The binder covered a largely hydrophobic surface on a DUF559 domain-containing protein from Pseudomonadota, where a strand lay beside a helix and polar residues lined the rim.

Target sequence: MTKEPTDFARQLRQRETHAEKLLWKRLRGGRLDGLKFRRQHPVGRYFADFACESARLIVELDGGVHDQDDTHLNDHVRQQEIEALGWFVLRFRNEQVTVALDTVLDAIRVQAQMAVTVSSHPPVG

Starting binder, a nanobody: QVQLQESGGGLVQAGGSLRLSCTASGRILNIYSHGWFRQAPGKDREFVAAIYPNEFFMDNAGSVKGRFTISRDNAKNTVYLQMNSLKPEDTAVYYCAALASSKGGHLIWDLYWGQGTQVTVSS

This is the structural model for those sequences.
Amino acid sequence: MTKEPTDFARQLRQRETHAEKLLWKRLRGGRLDGLKFRRQHPVGRYFADFACESARLIVELDGGVHDQDDTHLNDHVRQQEIEALGWFVLRFRNEQVTVALDTVLDAIRVQAQMAVTVSSHPPVG
Amino acid sequence: QVQLQESGGGLVQAGGSLRLSCTASGRILNIYSHGWFRQAPGKDREFVAAIYPNEFFMDNAGSVKGRFTISRDNAKNTVYLQMNSLKPEDTAVYYCAALASSKGGHLIWDLYWGQGTQVTVSS
Repeated sequence: MTKEPTDFARQLRQRETHAEKLLWKRLRGGRLDGLKFRRQHPVGRYFADFACESARLIVELDGGVHDQDDTHLNDHVRQQEIEALGWFVLRFRNEQVTVALDTVLDAIRVQAQMAVTVSSHPPVG
Repeated sequence: QVQLQESGGGLVQAGGSLRLSCTASGRILNIYSHGWFRQAPGKDREFVAAIYPNEFFMDNAGSVKGRFTISRDNAKNTVYLQMNSLKPEDTAVYYCAALASSKGGHLIWDLYWGQGTQVTVSS
């Protein structure tokens, strides 16, 4: 009846795992426009939640409900380091996946289409 | 939260030019990419061109390379698609799209679409 604090923490962890499973079900086996995603892909010193090599696209799920300045700084550094290795990085909250999965998939599809179908223009600096 | 408004579509003869505009408004923290897709009747939606924060841009080289130019006015959160040497095959509804962050969180991206603007290229 009355929920304990440990029940709340368990529910949060289960929601994070659930979001990863929901997204993977839609990405696995090339189900999203034939794009080949891998889970827990090594990139530099990090492991990316989902990665598509052909689109140079990483998708990260953020389970943090209470964003703080320190959390935002760490996420910013991680993203910059991964982007410096030549990857595009999209981040979504777990809630976006559980509540609006089709919009998350559309965002992934849109970015992948940009990356896969283009020739890069070399304005090398 | 974020709205995209297209303008500049219309009817033009083959060989002519049009310039499309798309302005992003609302509570925008950052724009990851901003650009254009198109959809002709009976066809799948097709990427046209997009621009990124560091002036890096991409286009669909197989269909539009050399004829379309994307540019941006950051002060107005507006991208432009200059379409030259238009062909009947370019006839489509052109949709503005942006991956942007707003009140949902820093570095948390959402996809936004405009309502589309018709471009018709007659022979």

All structures and changes in binding came from computational prediction, and none was measured in the laboratory. Residues are numbered sequentially along each chain, without an antibody numbering scheme. Every mutation was made in the binder, on the best design so far, here called the template.

## Y32->F

In CDR1, Y32 lay against the target's F88 and L90 and hydrogen-bonded to the backbone of V89. Against the template, Y32->F was computed to be strongly negative for binding. No reliable pose emerged. Phenylalanine keeps the ring but lacks the hydroxyl, suggesting that this group helped anchor the loop to the strand.

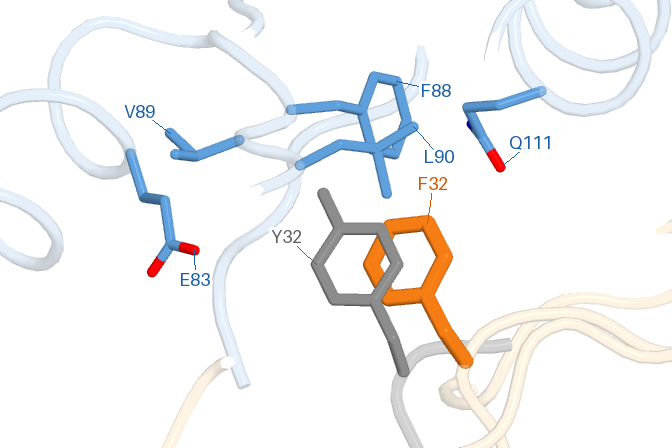
Y32->F beside target F88, V89 and L90, with the old side chain in gray, the new one in orange and target residues in blue. Throughout, dashed lines are the polar contacts of just the one model drawn; a bond that most other predictions lack is treated as absent in the text.

## I108->V and D110->L

In CDR3, I108 rested on target R91, F92 and R93, while D110 hydrogen-bonded to Q96. Together, I108->V and D110->L amounted to a downgrade in predicted binding, and the complex could not be modelled with confidence. Either the shorter side chain or the loss of a polar partner for Q96 may have been responsible.

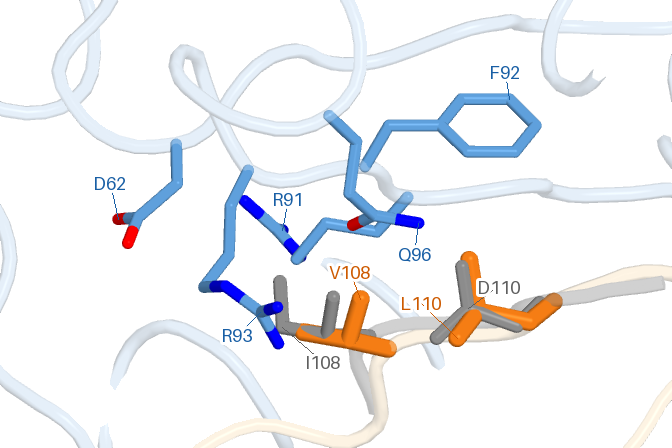
I108->V and D110->L with target R91, F92, R93 and Q96.

## L107->Y

CDR3 residue L107 packed against the target's H76 and Q79. With L107->Y, modelled target engagement improved, and the variant became the template. The tyrosine only grazed R91. Elsewhere, binder D59 gained a backbone hydrogen bond with target S119, while binder M58 and H106 lost contact with M114 and H76, respectively. These changes did not readily explain the gain.

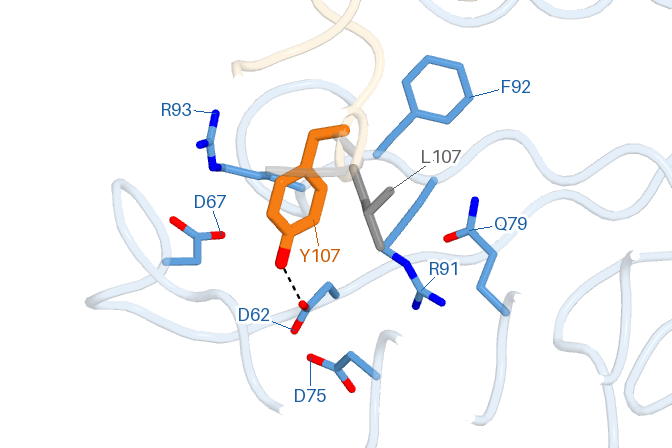
L107->Y among target D62, Q79, R91 and R93.

## F56->N and G105->A

F56 in CDR2 touched target F88, S120, H121 and P123, whereas G105 in CDR3 had no stable contact. The predicted effect of F56->N with G105->A was highly unfavorable for binding, and no dependable pose was found. Asparagine may have removed useful aromatic packing, or alanine may have restricted a loop that needed glycine's flexibility.

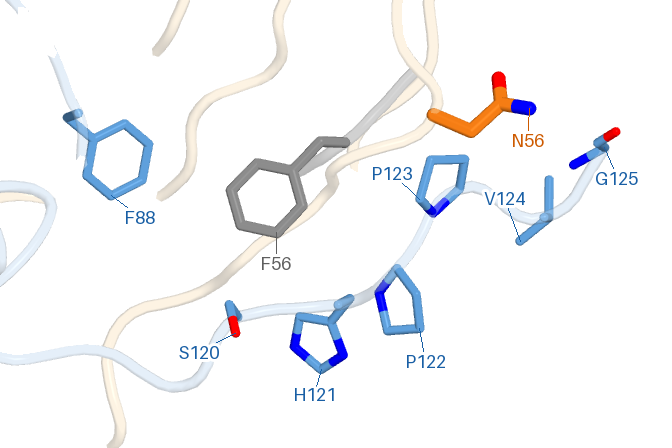
F56->N, laid onto the template's pose, near target F88, S120, H121 and P123.

## Y107->G

This variant removed the side chain of Y107, which only brushed target R91. For binding to the target, Y107->G was predicted to be severely detrimental. Glycine made marginal contact with R91, R93 and Q96, while binder F47 lost target V118 and binder F56 lost S120 and H121. The tyrosine may have supported the loop's shape more than its sparse contacts implied.

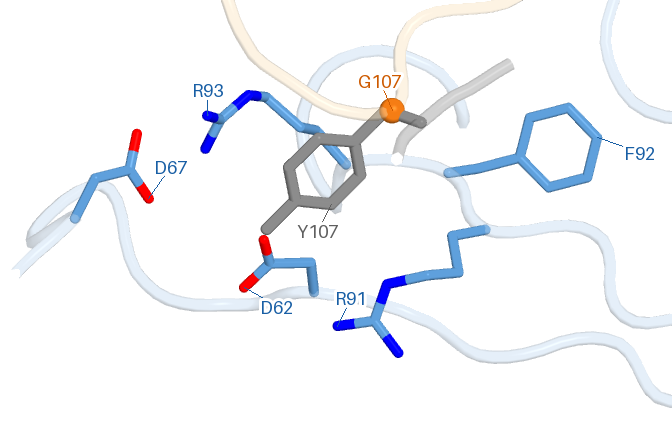
Y107->G with target D62, R91, F92 and R93.

## F57->S and Y107->R

F57 in CDR2 packed against target H121 and shared a backbone hydrogen bond with it, while Y107 lightly touched R91. Combining F57->S with Y107->R gave a computed outcome far below the template, without a credible pose. Two aromatic rings were lost at once, and arginine may have been repelled by the target's R91 and R93, so neither mutation could be singled out.

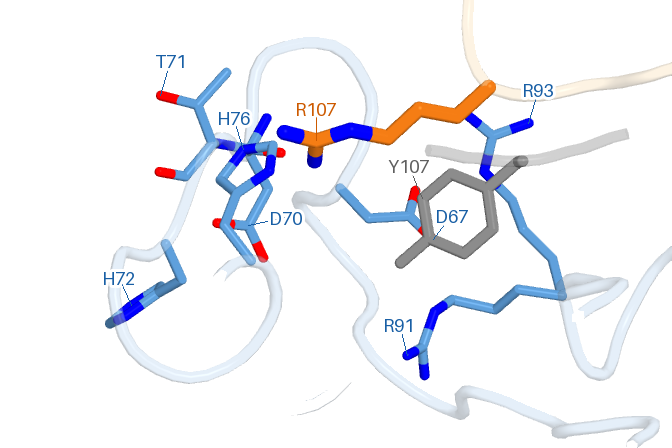
Y107->R, laid onto the template's pose, near target D67, H72, R91 and R93.

## D110->Y

In this template, binder D110 had no persistent contact with the target. D110->Y represented a step down in expected binding. The tyrosine packed against target Q96, but binder F56 lost its contact with H121. A small polar residue perhaps suited this part of CDR3 better than a bulkier, more hydrophobic one.

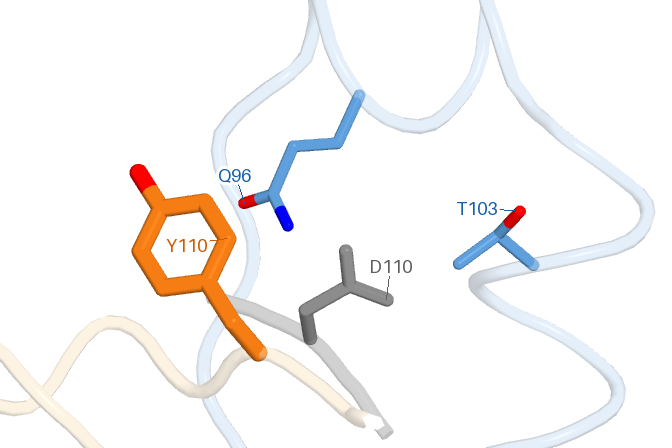
D110->Y beside target Q96 and T103.

## Y32->G and Y107->R

Binder Y32 bonded to the backbone of target V89 and lay against L90, while Y107 skimmed R91. With Y32->G and Y107->R, predicted engagement fell sharply. The pose shifted and G32 held no stable contact, although R107 packed against target Q79 and formed a salt bridge with E83. Loss of the CDR1 anchor would fit the Y32->F result, but the arginine could also have contributed.

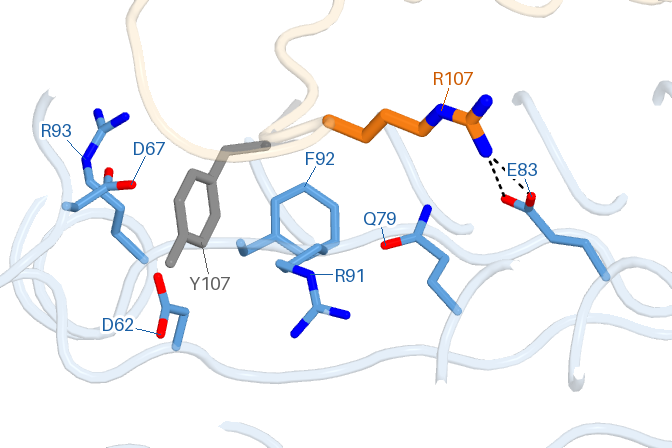
Y107->R with target Q79, E83, R91 and R93.

## L111->W

L111 in CDR3 sat on the target helix at D106 and V110. The modelled effect of L111->W was unfavorable for binding. Tryptophan hydrogen-bonded to the backbone of target A107 and touched A107, V110 and M114, while binder A50 lost M114. The double ring may have been too bulky to fit without disturbing neighboring packing.

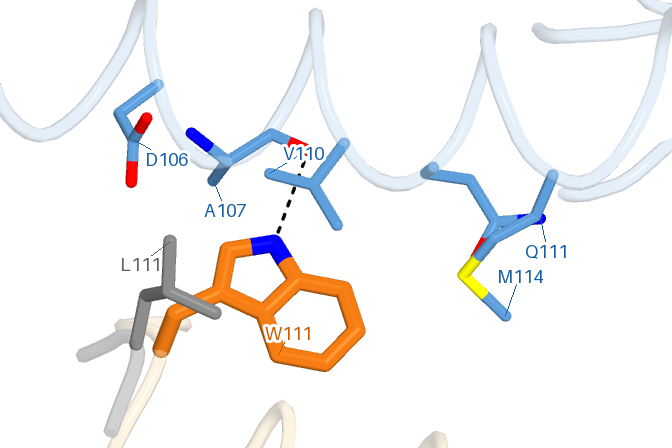
L111->W against target D106, A107, V110 and M114.

## W109->T

In the template, CDR3 residue W109 made only glancing contact with target Q96. W109->T was predicted to be beneficial for binding and was carried forward. Threonine was just as peripheral. Binder F56 gained target P122, but several contacts disappeared, including the hydrogen bond from Y32 to V89. The contacts offered no clear explanation, though shedding a large, underused ring may have helped the loop settle.

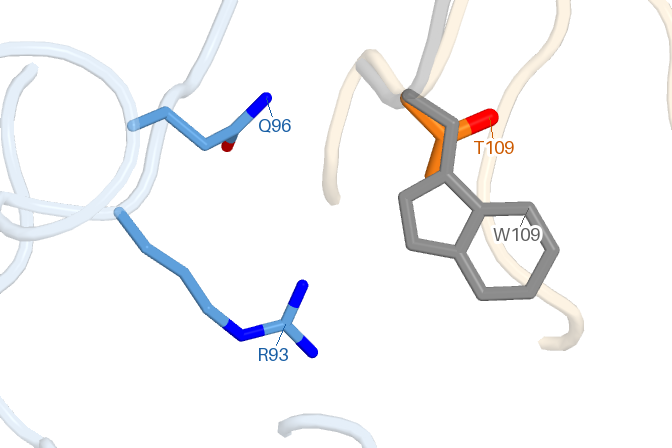
W109->T near target R93 and Q96.

## L111->Y

Binder L111 still rested on target D106 and V110. Compared with the template, L111->Y was computed to be essentially flat for binding, and leucine was retained. Tyrosine hydrogen-bonded to D106 and extended its packing to T103 and A107, while binder F37 lost V110. A single ring apparently fitted better than tryptophan had, but its additional contacts brought no net advantage.

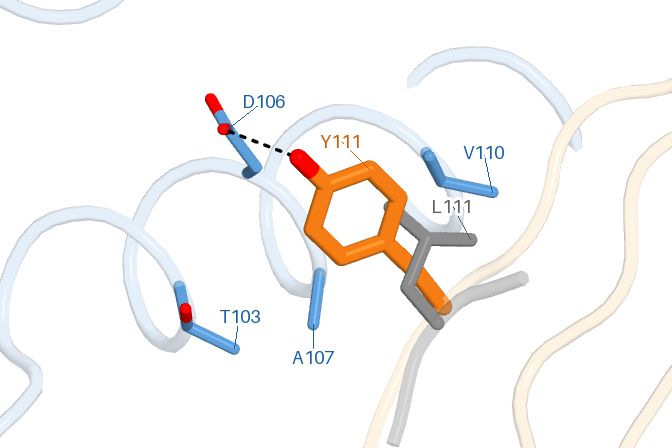
L111->Y along target T103, D106, A107 and V110.

## I108->Q and L111->W

Binder I108 packed against target L90 and F92, and its backbone hydrogen-bonded to R91 and Q96. L111 touched D106 and V110. Together, I108->Q and L111->W were a major downgrade in predicted binding, leaving no trustworthy pose. Tryptophan alone had been unfavorable on an earlier template, and placing a polar amide on a hydrophobic patch plausibly added to the cost.

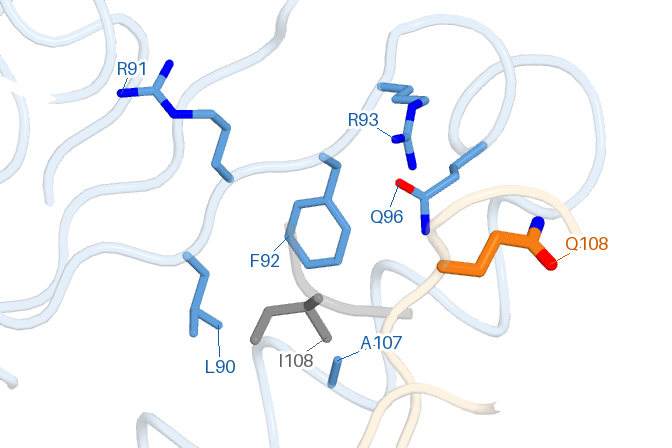
I108->Q, laid onto the template's pose, with target L90, R91, F92 and Q96.

## D59->N and L99->I

D59 in CDR2 lay at the fringe of target T117 and V118, and L99 in CDR3 packed against A107. D59->N with L99->I improved modelled engagement, and both entered the template. N59 hydrogen-bonded to the backbone of target M114, and I99 packed against V110 and Q111. Binder Y32 regained its bond to V89 and S33 gained one to Q111, while F56 lost contacts. A neutral amide can donate a hydrogen bond to a backbone carbonyl, and isoleucine may have fitted the helix better, but their contributions were not separated.

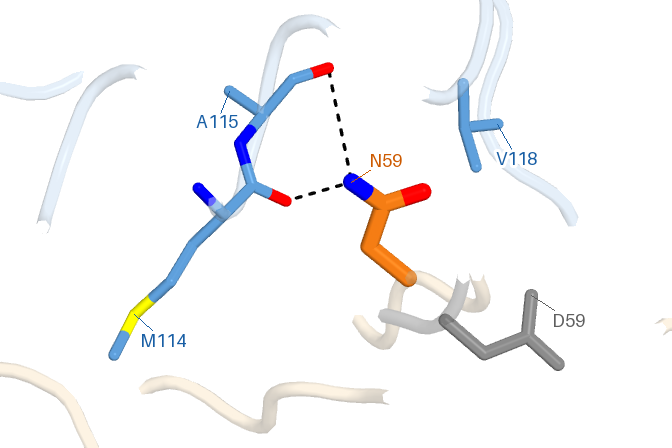
D59->N beside target M114, A115 and V118.

## Y107->G on the updated template

Binder Y107 now hydrogen-bonded to target D62 and packed against D62, H72, R91, F92 and R93. Here, the predicted effect of Y107->G was unfavorable for binding. Glycine scarcely reached Q79 and R91, the pose moved, and binder Y32 lost V89 and L90. A new salt bridge between binder R45 and target D106 apparently could not compensate for the missing ring.

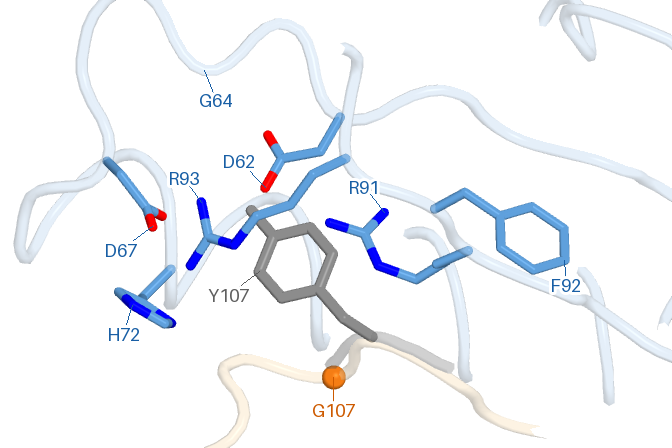
Y107->G amid target D62, H72, R91, F92 and R93.

## A50->S and Y107->F

A50 in CDR2 touched target M114, while Y107 bonded to D62 and packed against H72 and R91 through R93. For binding to the target, A50->S with Y107->F was predicted to be about neutral, and the template was kept. Serine still touched M114 and added a hydrogen bond to its backbone. Phenylalanine preserved most of the packing but lost H72 and the bond to D62. The ring seemed more important than its hydroxyl, unless serine's gain masked a loss.

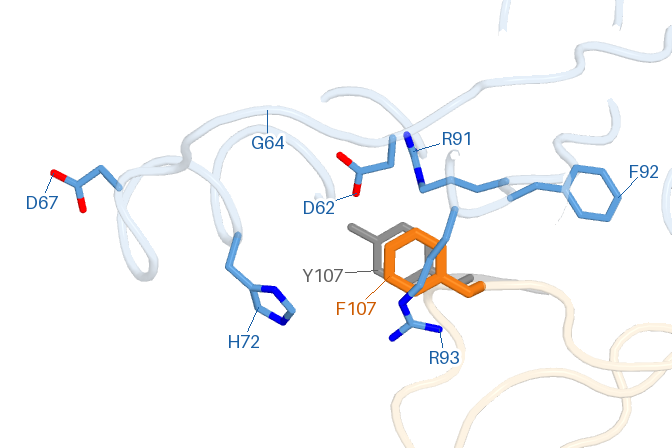
Y107->F amid target D62, H72, R91, F92 and R93.

## What the predictions favored

The best design carried D59->N, L99->I, L107->Y and W109->T. It had a confidently modelled interface and was predicted to bind far better than the starting nanobody.

Final sequence: QVQLQESGGGLVQAGGSLRLSCTASGRILNIYSHGWFRQAPGKDREFVAAIYPNEFFMNNAGSVKGRFTISRDNAKNTVYLQMNSLKPEDTAVYYCAAIASSKGGHYITDLYWGQGTQVTVSS

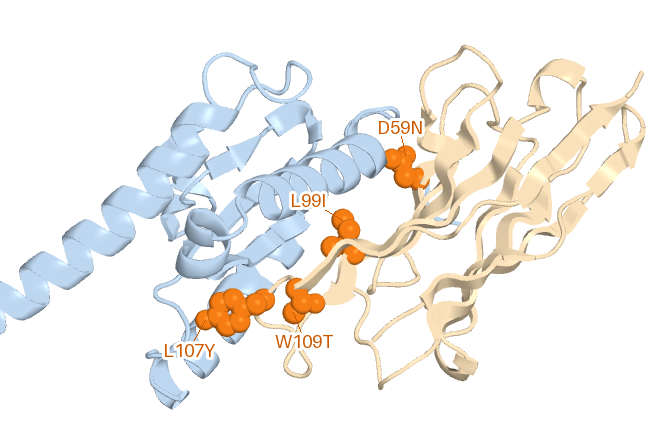
The final complex, with the target in pale blue, the binder in pale orange and side chains that differ from the start as orange spheres.

Along the target's strand, the predictions favored a tyrosine at binder position 32, with its hydroxyl near the V89 backbone, an aromatic ring at 107 over R91 through R93, and isoleucine at 108 against L90 and F92. On the helix, they favored moderately sized hydrophobic residues around V110, namely I99 and L111, although tyrosine was tolerated at 111. Target M114 was covered by binder F37, F47 and A50, and its backbone bonded to Y52 and N59. At the rim, the smaller T109 and D110 were preferred to the bulky aromatics compared with them.

The predictions argued against phenylalanine at 32, glycine at 107, tyrosine at 110 and tryptophan at 111. Arginine at 107 and replacements of F56, F57 or I108 also fared poorly, though only in combination with other mutations. Extra contacts alone did not reliably improve predicted binding.